# A nanobody interface with a plasmid stabilization protein

The target is a plasmid stabilization protein from Actinophytocola sp.

Target sequence: MSDSYSIEFRRSAEKALAKLDGRTRARILRNVAALADDPRPTGVKSLTGEHGLWRIRVGDYRVVYEIRDNELLVLVIRVAHRREVYRKH

Starting nanobody, numbered sequentially like the target: QVKLEESGGGLVQAGGSLRLSCAASERTSKIEAMAWFRQAPGAEREFVAVIGWSANIAYYADSVKGRFTISRDNAKVTVYLQMNNLKREDTAVYFCAVSSRLGFSSEQEYFDYWGQGTQVTVSS

The two are predicted to dock like this:
Amino acid sequence: MSDSYSIEFRRSAEKALAKLDGRTRARILRNVAALADDPRPTGVKSLTGEHGLWRIRVGDYRVVYEIRDNELLVLVIRVAHRREVYRKH
Amino acid sequence: QVKLEESGGGLVQAGGSLRLSCAASERTSKIEAMAWFRQAPGAEREFVAVIGWSANIAYYADSVKGRFTISRDNAKVTVYLQMNNLKREDTAVYFCAVSSRLGFSSEQEYFDYWGQGTQVTVSS
């Protein structure tokens, strides 16, 4: 991985993942891990009005993250069910 | 706290194969990922491969993709590195490492615990 990003999780995102069943958590982690090689995958959304925030979809869940290109870092901010992510910015 | 013991290193001819093992013991810290790094004489330690513990996701350095395979045995708390088609530039001390933080990284600062290393020497 010559240009791979590190992936870190904000504590709130870690807690959200811990509450999910193992299958759902593993699926989300697999999709998040792919961001290490491609932090802006096809279909990613840049969140309007948010400084450098991005969102991917994994089933009914949304993963909000920040990309820090100068540090080669993806910081996962939030993991939430699609109905909850818009209410808890 | 995690104690790591590597094994399986040795001398091998170019084109050959080796399998490294790293067993974790004395575990008072959670294991989130295990990795292999290597250090050639006079060089900085470099990333080889990492595997996640809960999601079985692996990453590889570009220099080893297609030749090396990282795998794990959760019951034995052991990570393996199968090294095929070895080249002289693979000669190094190979270190096992553990991260206790959820995440994925090829940066050595991400890993909290380290083994003592096992020598791999590839002859021509």

Every structure and outcome here is a model's prediction, with nothing measured by experiment.

## The CDR2 and CDR3 loops

Round 1 applies I57F+L102S to the parent sequence, meaning the best design so far. The binder's Ile57, in CDR2, rests against target Arg30 and Ala33, while Leu102, in CDR3, meets Phe9, Glu14 and Leu29. Computed against the parent, the pair is strongly negative for binding. No reliable pose emerges. Disturbing two nonpolar contacts at once may be too much.

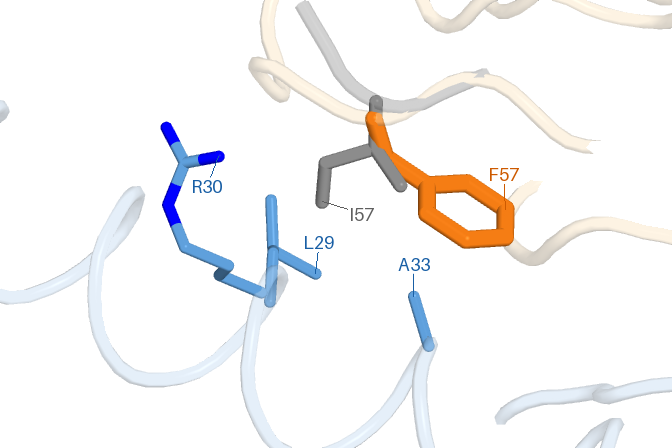
I57F near target Leu29, Arg30 and Ala33, overlaid on the parent's pose, with the old side chain gray, the new one orange and target residues blue. Only one of the repeated predictions is pictured each time, with dashes for its possible hydrogen bonds; the text counts only contacts that most of the models share.

Round 2 tests E107P, at a CDR3 glutamate that grazes target Ser6. Should the binder carry it, its predicted affinity will fall. The model cannot place this variant with certainty; proline may restrict a backbone shape the loop needs.

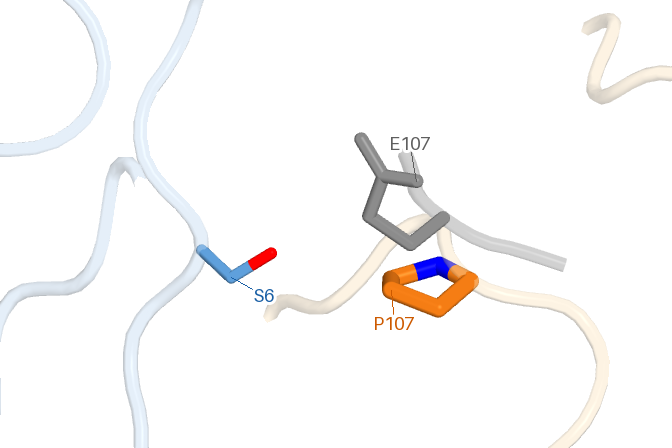
E107P beside target Ser6.

Round 3 brings S106R+Y110F to CDR3. Ser106 has no lasting target contact, and Tyr110 brushes target Ile7 and Glu8. Note that the pair improves predicted affinity, so it enters the parent sequence. Arg106 forms a backbone hydrogen bond to target Ser6, Phe110 settles against Glu8, and Leu102 gains a backbone hydrogen bond to Glu14. The loop probably sits better along the target's strand, though neither mutation can be credited alone.

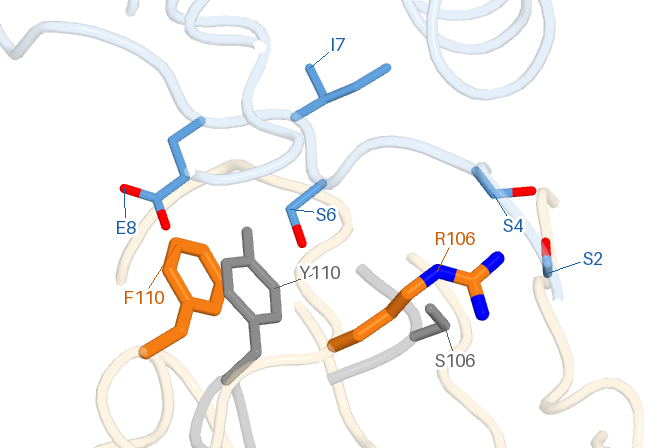
S106R+Y110F with target Ser4, Ser6, Ile7 and Glu8.

## Around the target's Phe9 and Leu29

Round 4 makes L102F, replacing the leucine that touches target Phe9, Glu14 and Leu29. As modeled, it appears to impair binding. The pose becomes uncertain, and a rigid ring may fit here less comfortably than leucine.

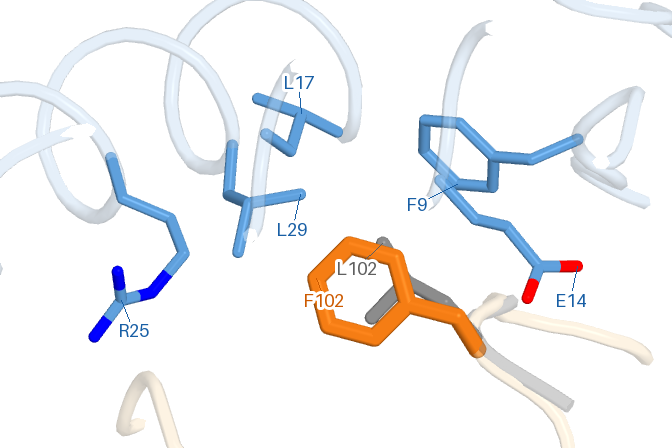
L102F among target Phe9, Glu14, Leu17 and Leu29.

Round 5 tries I57P+G103P. Ile57 lies against target Arg30 and Ala33, and Gly103, in CDR3, skims Ile7 and Phe9. Judged against the parent, the predicted hold is much looser, with no dependable pose. Proline removes a backbone NH and limits flexibility, which could distort either loop.

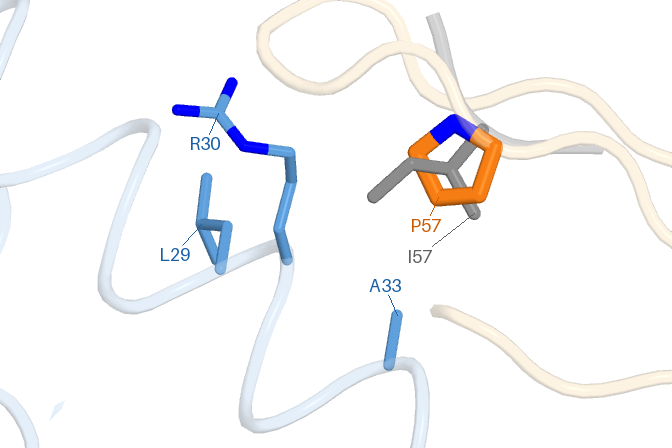
I57P overlaid on the parent's pose, near target Leu29, Arg30 and Ala33.

Round 6 combines L102G+G103T, changing the leucine at target Phe9, Glu14 and Leu29 and the glycine beside Ile7. The computed result is strongly negative for binding. The model finds no convincing arrangement. Losing leucine's contacts, crowding the glycine site with a branched side chain, or both could explain this.

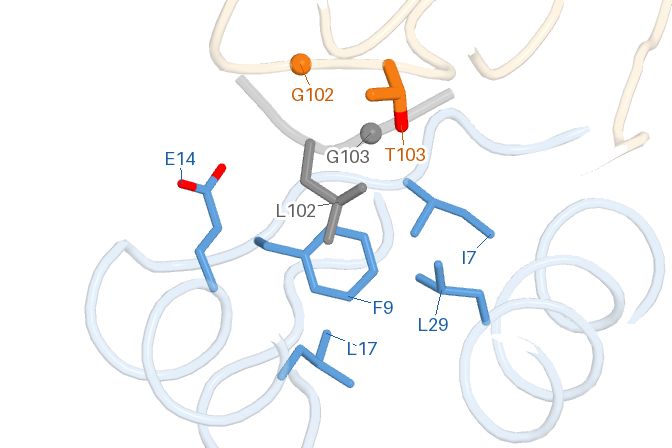
L102G+G103T overlaid on the parent's pose, near target Ile7, Phe9, Glu14 and Leu29.

Round 7 pairs I57V+G103P, again at the isoleucine facing target Arg30 and Ala33 and the glycine near Ile7 and Phe9. Should the binder carry both, its predicted affinity will fall sharply. The pose is again unresolved. Every variant replacing Gly103 fares badly, suggesting a need for glycine's small size or flexibility, although it is never changed alone.

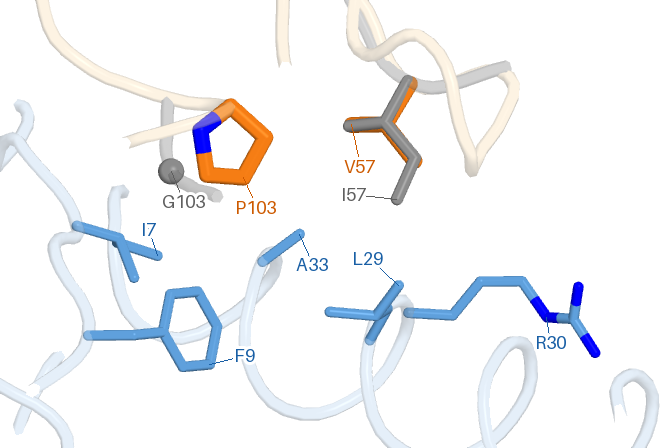
I57V+G103P overlaid on the parent's pose, near target Ile7, Phe9, Arg30 and Ala33.

Round 8 tests A55L+L102S. Ala55, in CDR2, touches target Leu29, as does Leu102 alongside its Phe9 and Glu14 contacts. Note that predicted affinity stays about as it is, and the parent is retained. The binder shifts: Leu55 reaches target Phe9, Leu17 and Leu29, Ser102 hydrogen-bonds to Glu14 and the Phe9 backbone, and Ile57 loses its contacts. One loop seems to take over nonpolar surface vacated by the other.

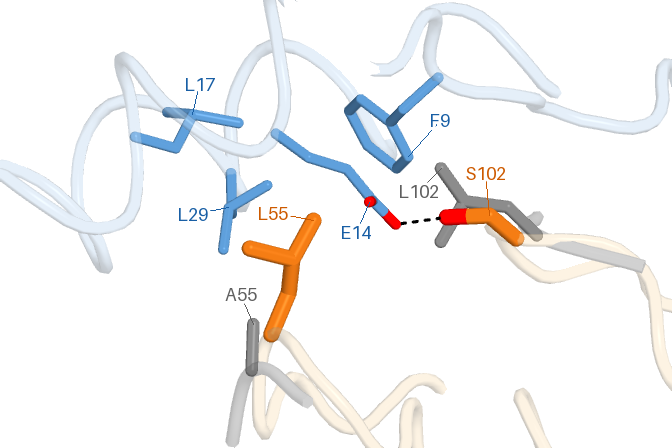
A55L+L102S near target Phe9, Glu14, Leu17 and Leu29, with the old binder overlaid on the new pose.

## The strand from Ser6 to Glu8

Round 9 introduces S105D+F110L in CDR3. Ser105 lightly touches target Ser6, Ile7 and Glu8, and Phe110 leans on Glu8. The modeled pair appears to impair binding severely. No trustworthy pose results. Aspartate may be repelled by Glu8, and leucine lacks the ring's flat surface.

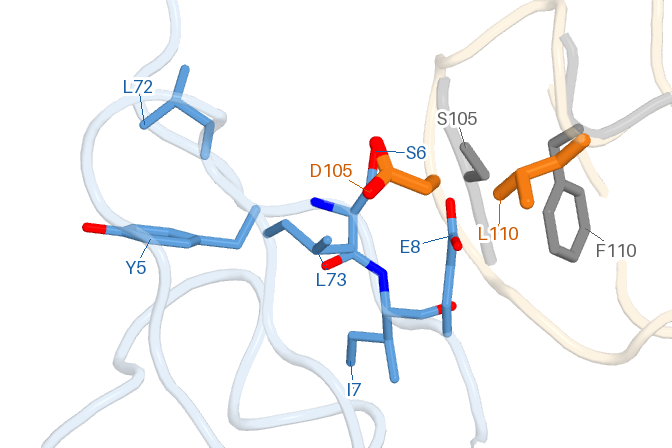
S105D+F110L overlaid on the parent's pose, near target Ser6, Ile7 and Glu8.

Round 10 makes E107R, at the glutamate grazing target Ser6. Judged against the parent, the predicted hold is much firmer, and this variant becomes the parent sequence. Arg107 forms salt bridges with target Glu8 and Glu71, while Ser105 now hydrogen-bonds to Glu8. Reversing the charge beside an acidic patch likely turns repulsion into attraction, outweighing Ile57's lost contact with target Arg30.

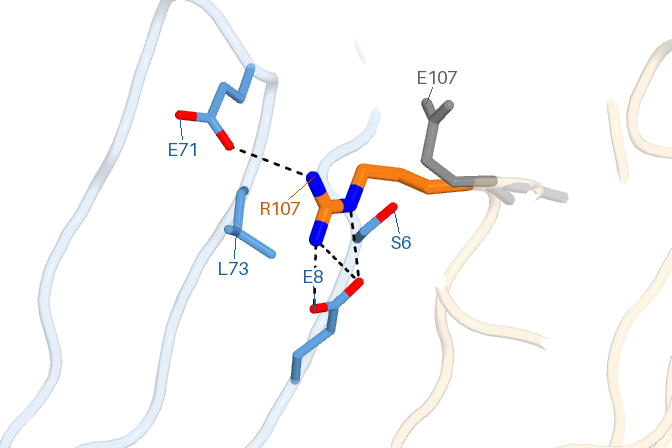
E107R with target Ser6, Glu8, Glu71 and Leu73.

## The nonpolar surface between strand and helices

Round 11 tests L102W, where leucine now contacts target Phe9 and Glu14. Computed against the parent, it is negative for binding. Tryptophan keeps those contacts and adds target Leu17, Arg25 and Leu29, so the contacts do not explain the decline. Like phenylalanine, it may be awkward to accommodate.

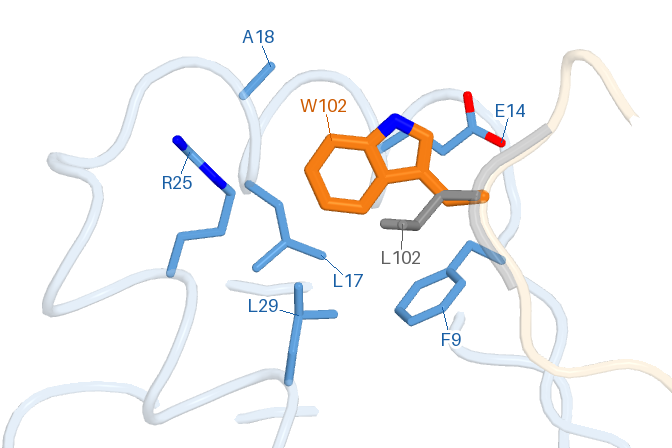
L102W among target Phe9, Glu14, Leu17, Arg25 and Leu29.

Round 12 tries I57F+F104L. Ile57 now touches target Leu29 and Ala33; Phe104, in CDR3, lies against Ile7 and pairs with its backbone. Should the binder carry both, its predicted affinity will fall. Phe57 meets target Arg30 and Ala33. Leu104 keeps the backbone hydrogen bond but loses the side-chain contact, and Arg107's bridge to target Glu71 disappears. Leucine may be too small here.

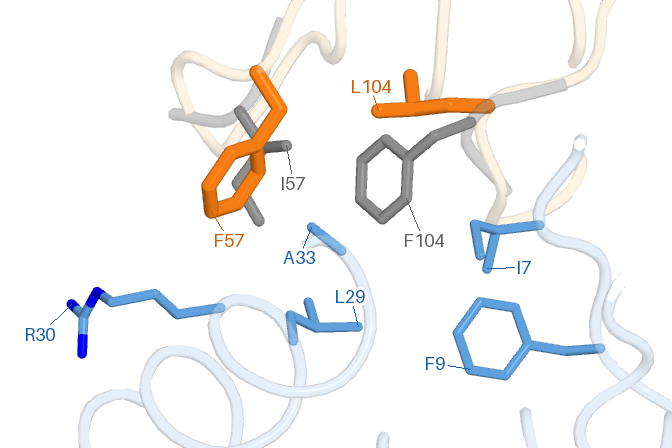
I57F+F104L near target Ile7, Leu29, Arg30 and Ala33.

Round 13 applies I57V+F104W to the same isoleucine, at target Leu29 and Ala33, and phenylalanine, at Ile7. Note that predicted affinity improves, and both mutations join the parent sequence. Trp104 keeps the backbone bond and spans target Ile7, Phe9, Leu29 and Ala33. Val57 retains Ala33, and CDR2's Tyr59 gains Ile7. The larger ring plausibly fills space between strand and helix, perhaps with valine making room, but their contributions are not separated.

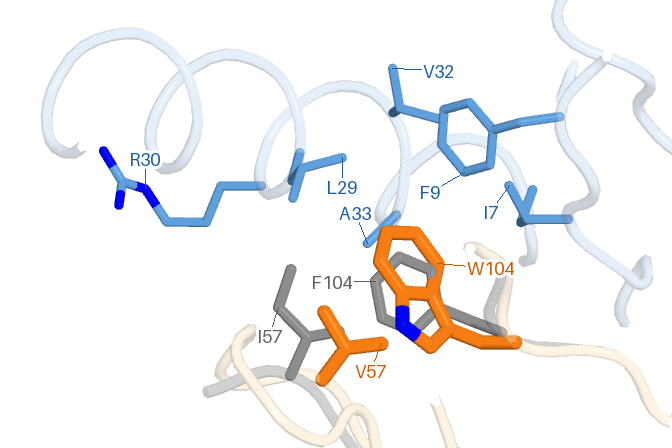
I57V+F104W among target Ile7, Phe9, Leu29 and Ala33.

Round 14 combines A55L+W104L. Ala55 only brushes target Leu29, whereas Trp104 covers Ile7, Phe9, Leu29 and Ala33. In the model, the pair appears to impair binding. Leu55 reaches target Phe9, Leu29 and Ala33, but Leu104 keeps only the backbone bond. Tyr59 loses Ile7, and Arg107 loses Glu71. Bulk supplied from CDR2 apparently cannot replace the tryptophan.

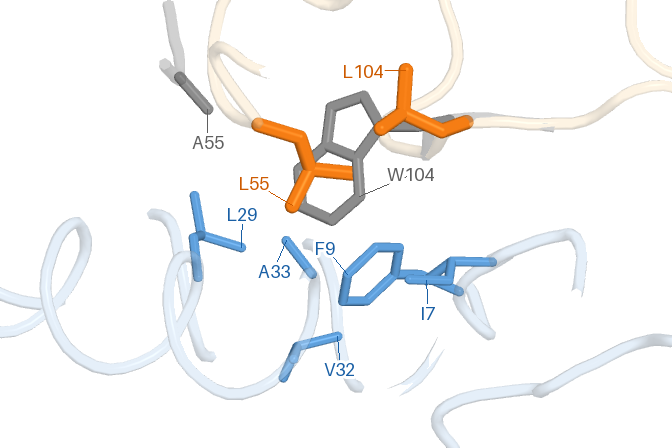
A55L+W104L near target Ile7, Phe9, Leu29 and Ala33.

Round 15 tests S54L+W104L, changing a CDR2 serine with no stable contact and the tryptophan wedged between target Ile7 and Leu29. Judged against the parent, the predicted hold is looser. Leu54 reaches target Leu29, but Leu104 again offers only its backbone bond. Every Leu104 variant also loses the bridge to target Glu71, hinting that a ring here helps position the loop.

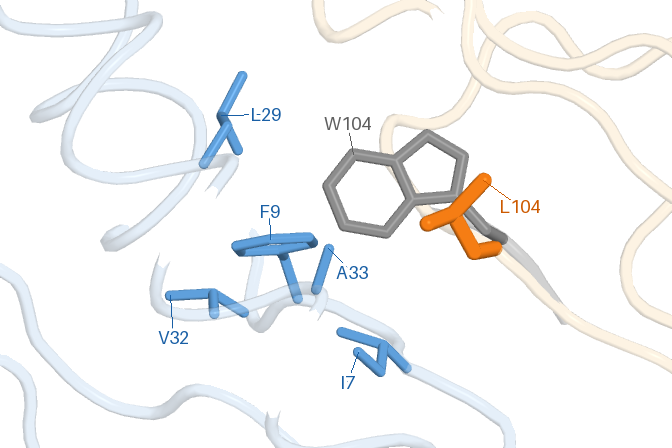
W104L near target Ile7, Phe9, Leu29 and Ala33.

## Around the target's Glu8 and Glu71

Round 16 makes F110M, replacing the ring against target Glu8. The computed outcome is negative for binding. Methionine still touches Glu8, but Tyr59 loses target Ile7, Trp104 loses Phe9, and Ser105 loses its hydrogen bond to Ser6. The rigid ring may brace CDR3 better than a flexible chain.

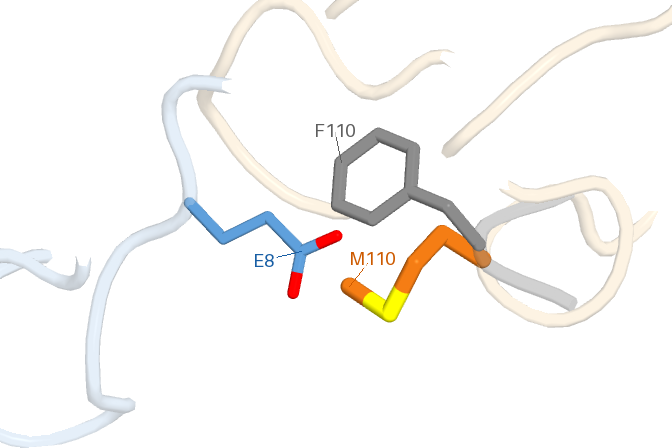
F110M beside target Glu8.

Round 17 tries A55T+R107F. Ala55 grazes target Leu29, and Arg107 bridges Glu8 and Glu71. Should the binder carry both, its predicted affinity will drop steeply. The model settles on no credible pose. Phenylalanine cannot form salt bridges, which is the likeliest cause, though threonine may contribute.

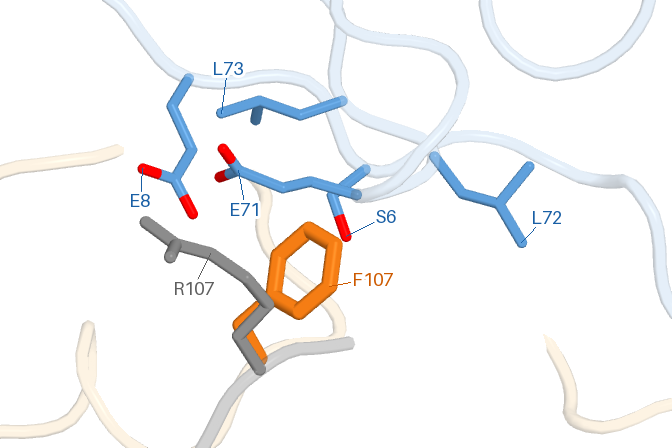
R107F overlaid on the parent's pose, near target Ser6, Glu8 and Glu71.

Round 18 introduces S105G+R106N. Ser105 hydrogen-bonds to target Ser6 and Glu8, and Arg106 to Ser4 and, through a backbone bond, Ser6. Note that predicted affinity weakens greatly. Gly105 merely skims the strand, Asn106 bonds to Ser6 but not Ser4, and Tyr59 loses its bond to the target's Ala33 backbone. Removing the serine hydroxyl and a positive charge probably unravels this polar network.

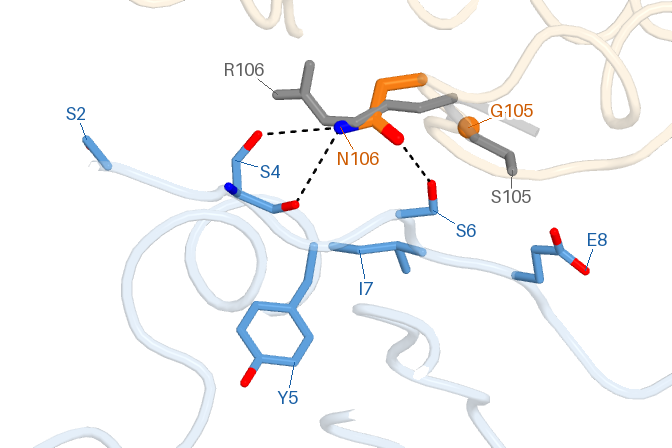
S105G+R106N along target Ser4, Ser6, Ile7 and Glu8.

Round 19 tests R107H+F110R, at the arginine bridging target Glu8 and Glu71 and the ring beside Glu8. As modeled, the pair appears to impair binding. Arg110 forms a salt bridge with Glu8, but His107, shorter and mostly uncharged, hardly reaches either glutamate. Trp104 also loses target Phe9. Where the charge sits seems to matter.

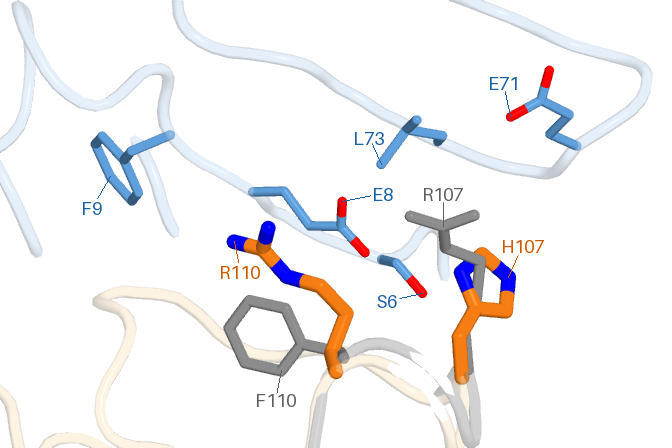
R107H+F110R near target Ser6, Glu8 and Glu71.

## What this target wants from a binder

The best design comes from round 13 and carries I57V+F104W+S106R+E107R+Y110F. It has a confident pose and is predicted to bind far better than the starting nanobody.

Final sequence: QVKLEESGGGLVQAGGSLRLSCAASERTSKIEAMAWFRQAPGAEREFVAVIGWSANVAYYADSVKGRFTISRDNAKVTVYLQMNNLKREDTAVYFCAVSSRLGWSRRQEFFDYWGQGTQVTVSS

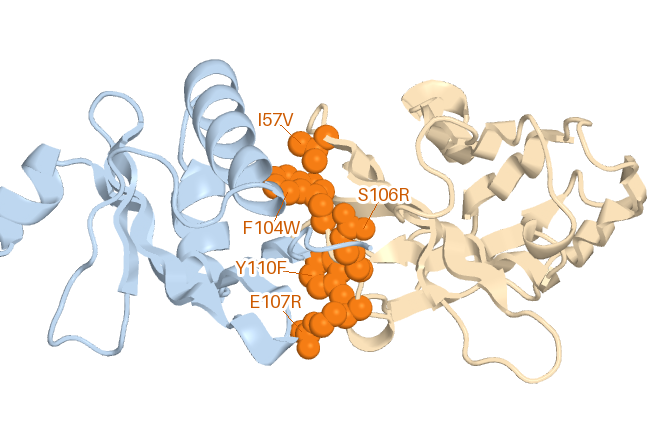
The whole final complex, with the target pale blue, the binder pale orange and side chains that differ from the start as orange spheres.

The predictions favor a CDR3 that follows the target's strand and pairs with the Ile7 backbone. They favor a large aromatic at binder position 104, best tryptophan, covering target Ile7, Phe9, Leu29 and Ala33, and arginine at 107 to bridge target Glu8 and Glu71. Ser105 and Arg106 supply hydrogen bonds along the strand, while Phe110 rests against Glu8.

Toward the target's helices, the predictions favor leucine at binder position 102, against target Phe9 and Glu14, with glycine beside it at 103. In CDR2, a modest aliphatic side chain at 57 meets target Ala33, and Tyr59, never varied, contacts Ile7, Ala33 and Ala36.

The predictions disfavor acidic residues near target Glu8, prolines at the loop positions tried, aromatics at binder position 102, and giving up the rings at 104 or 110. Several of these preferences rest on paired mutations and are correspondingly less certain.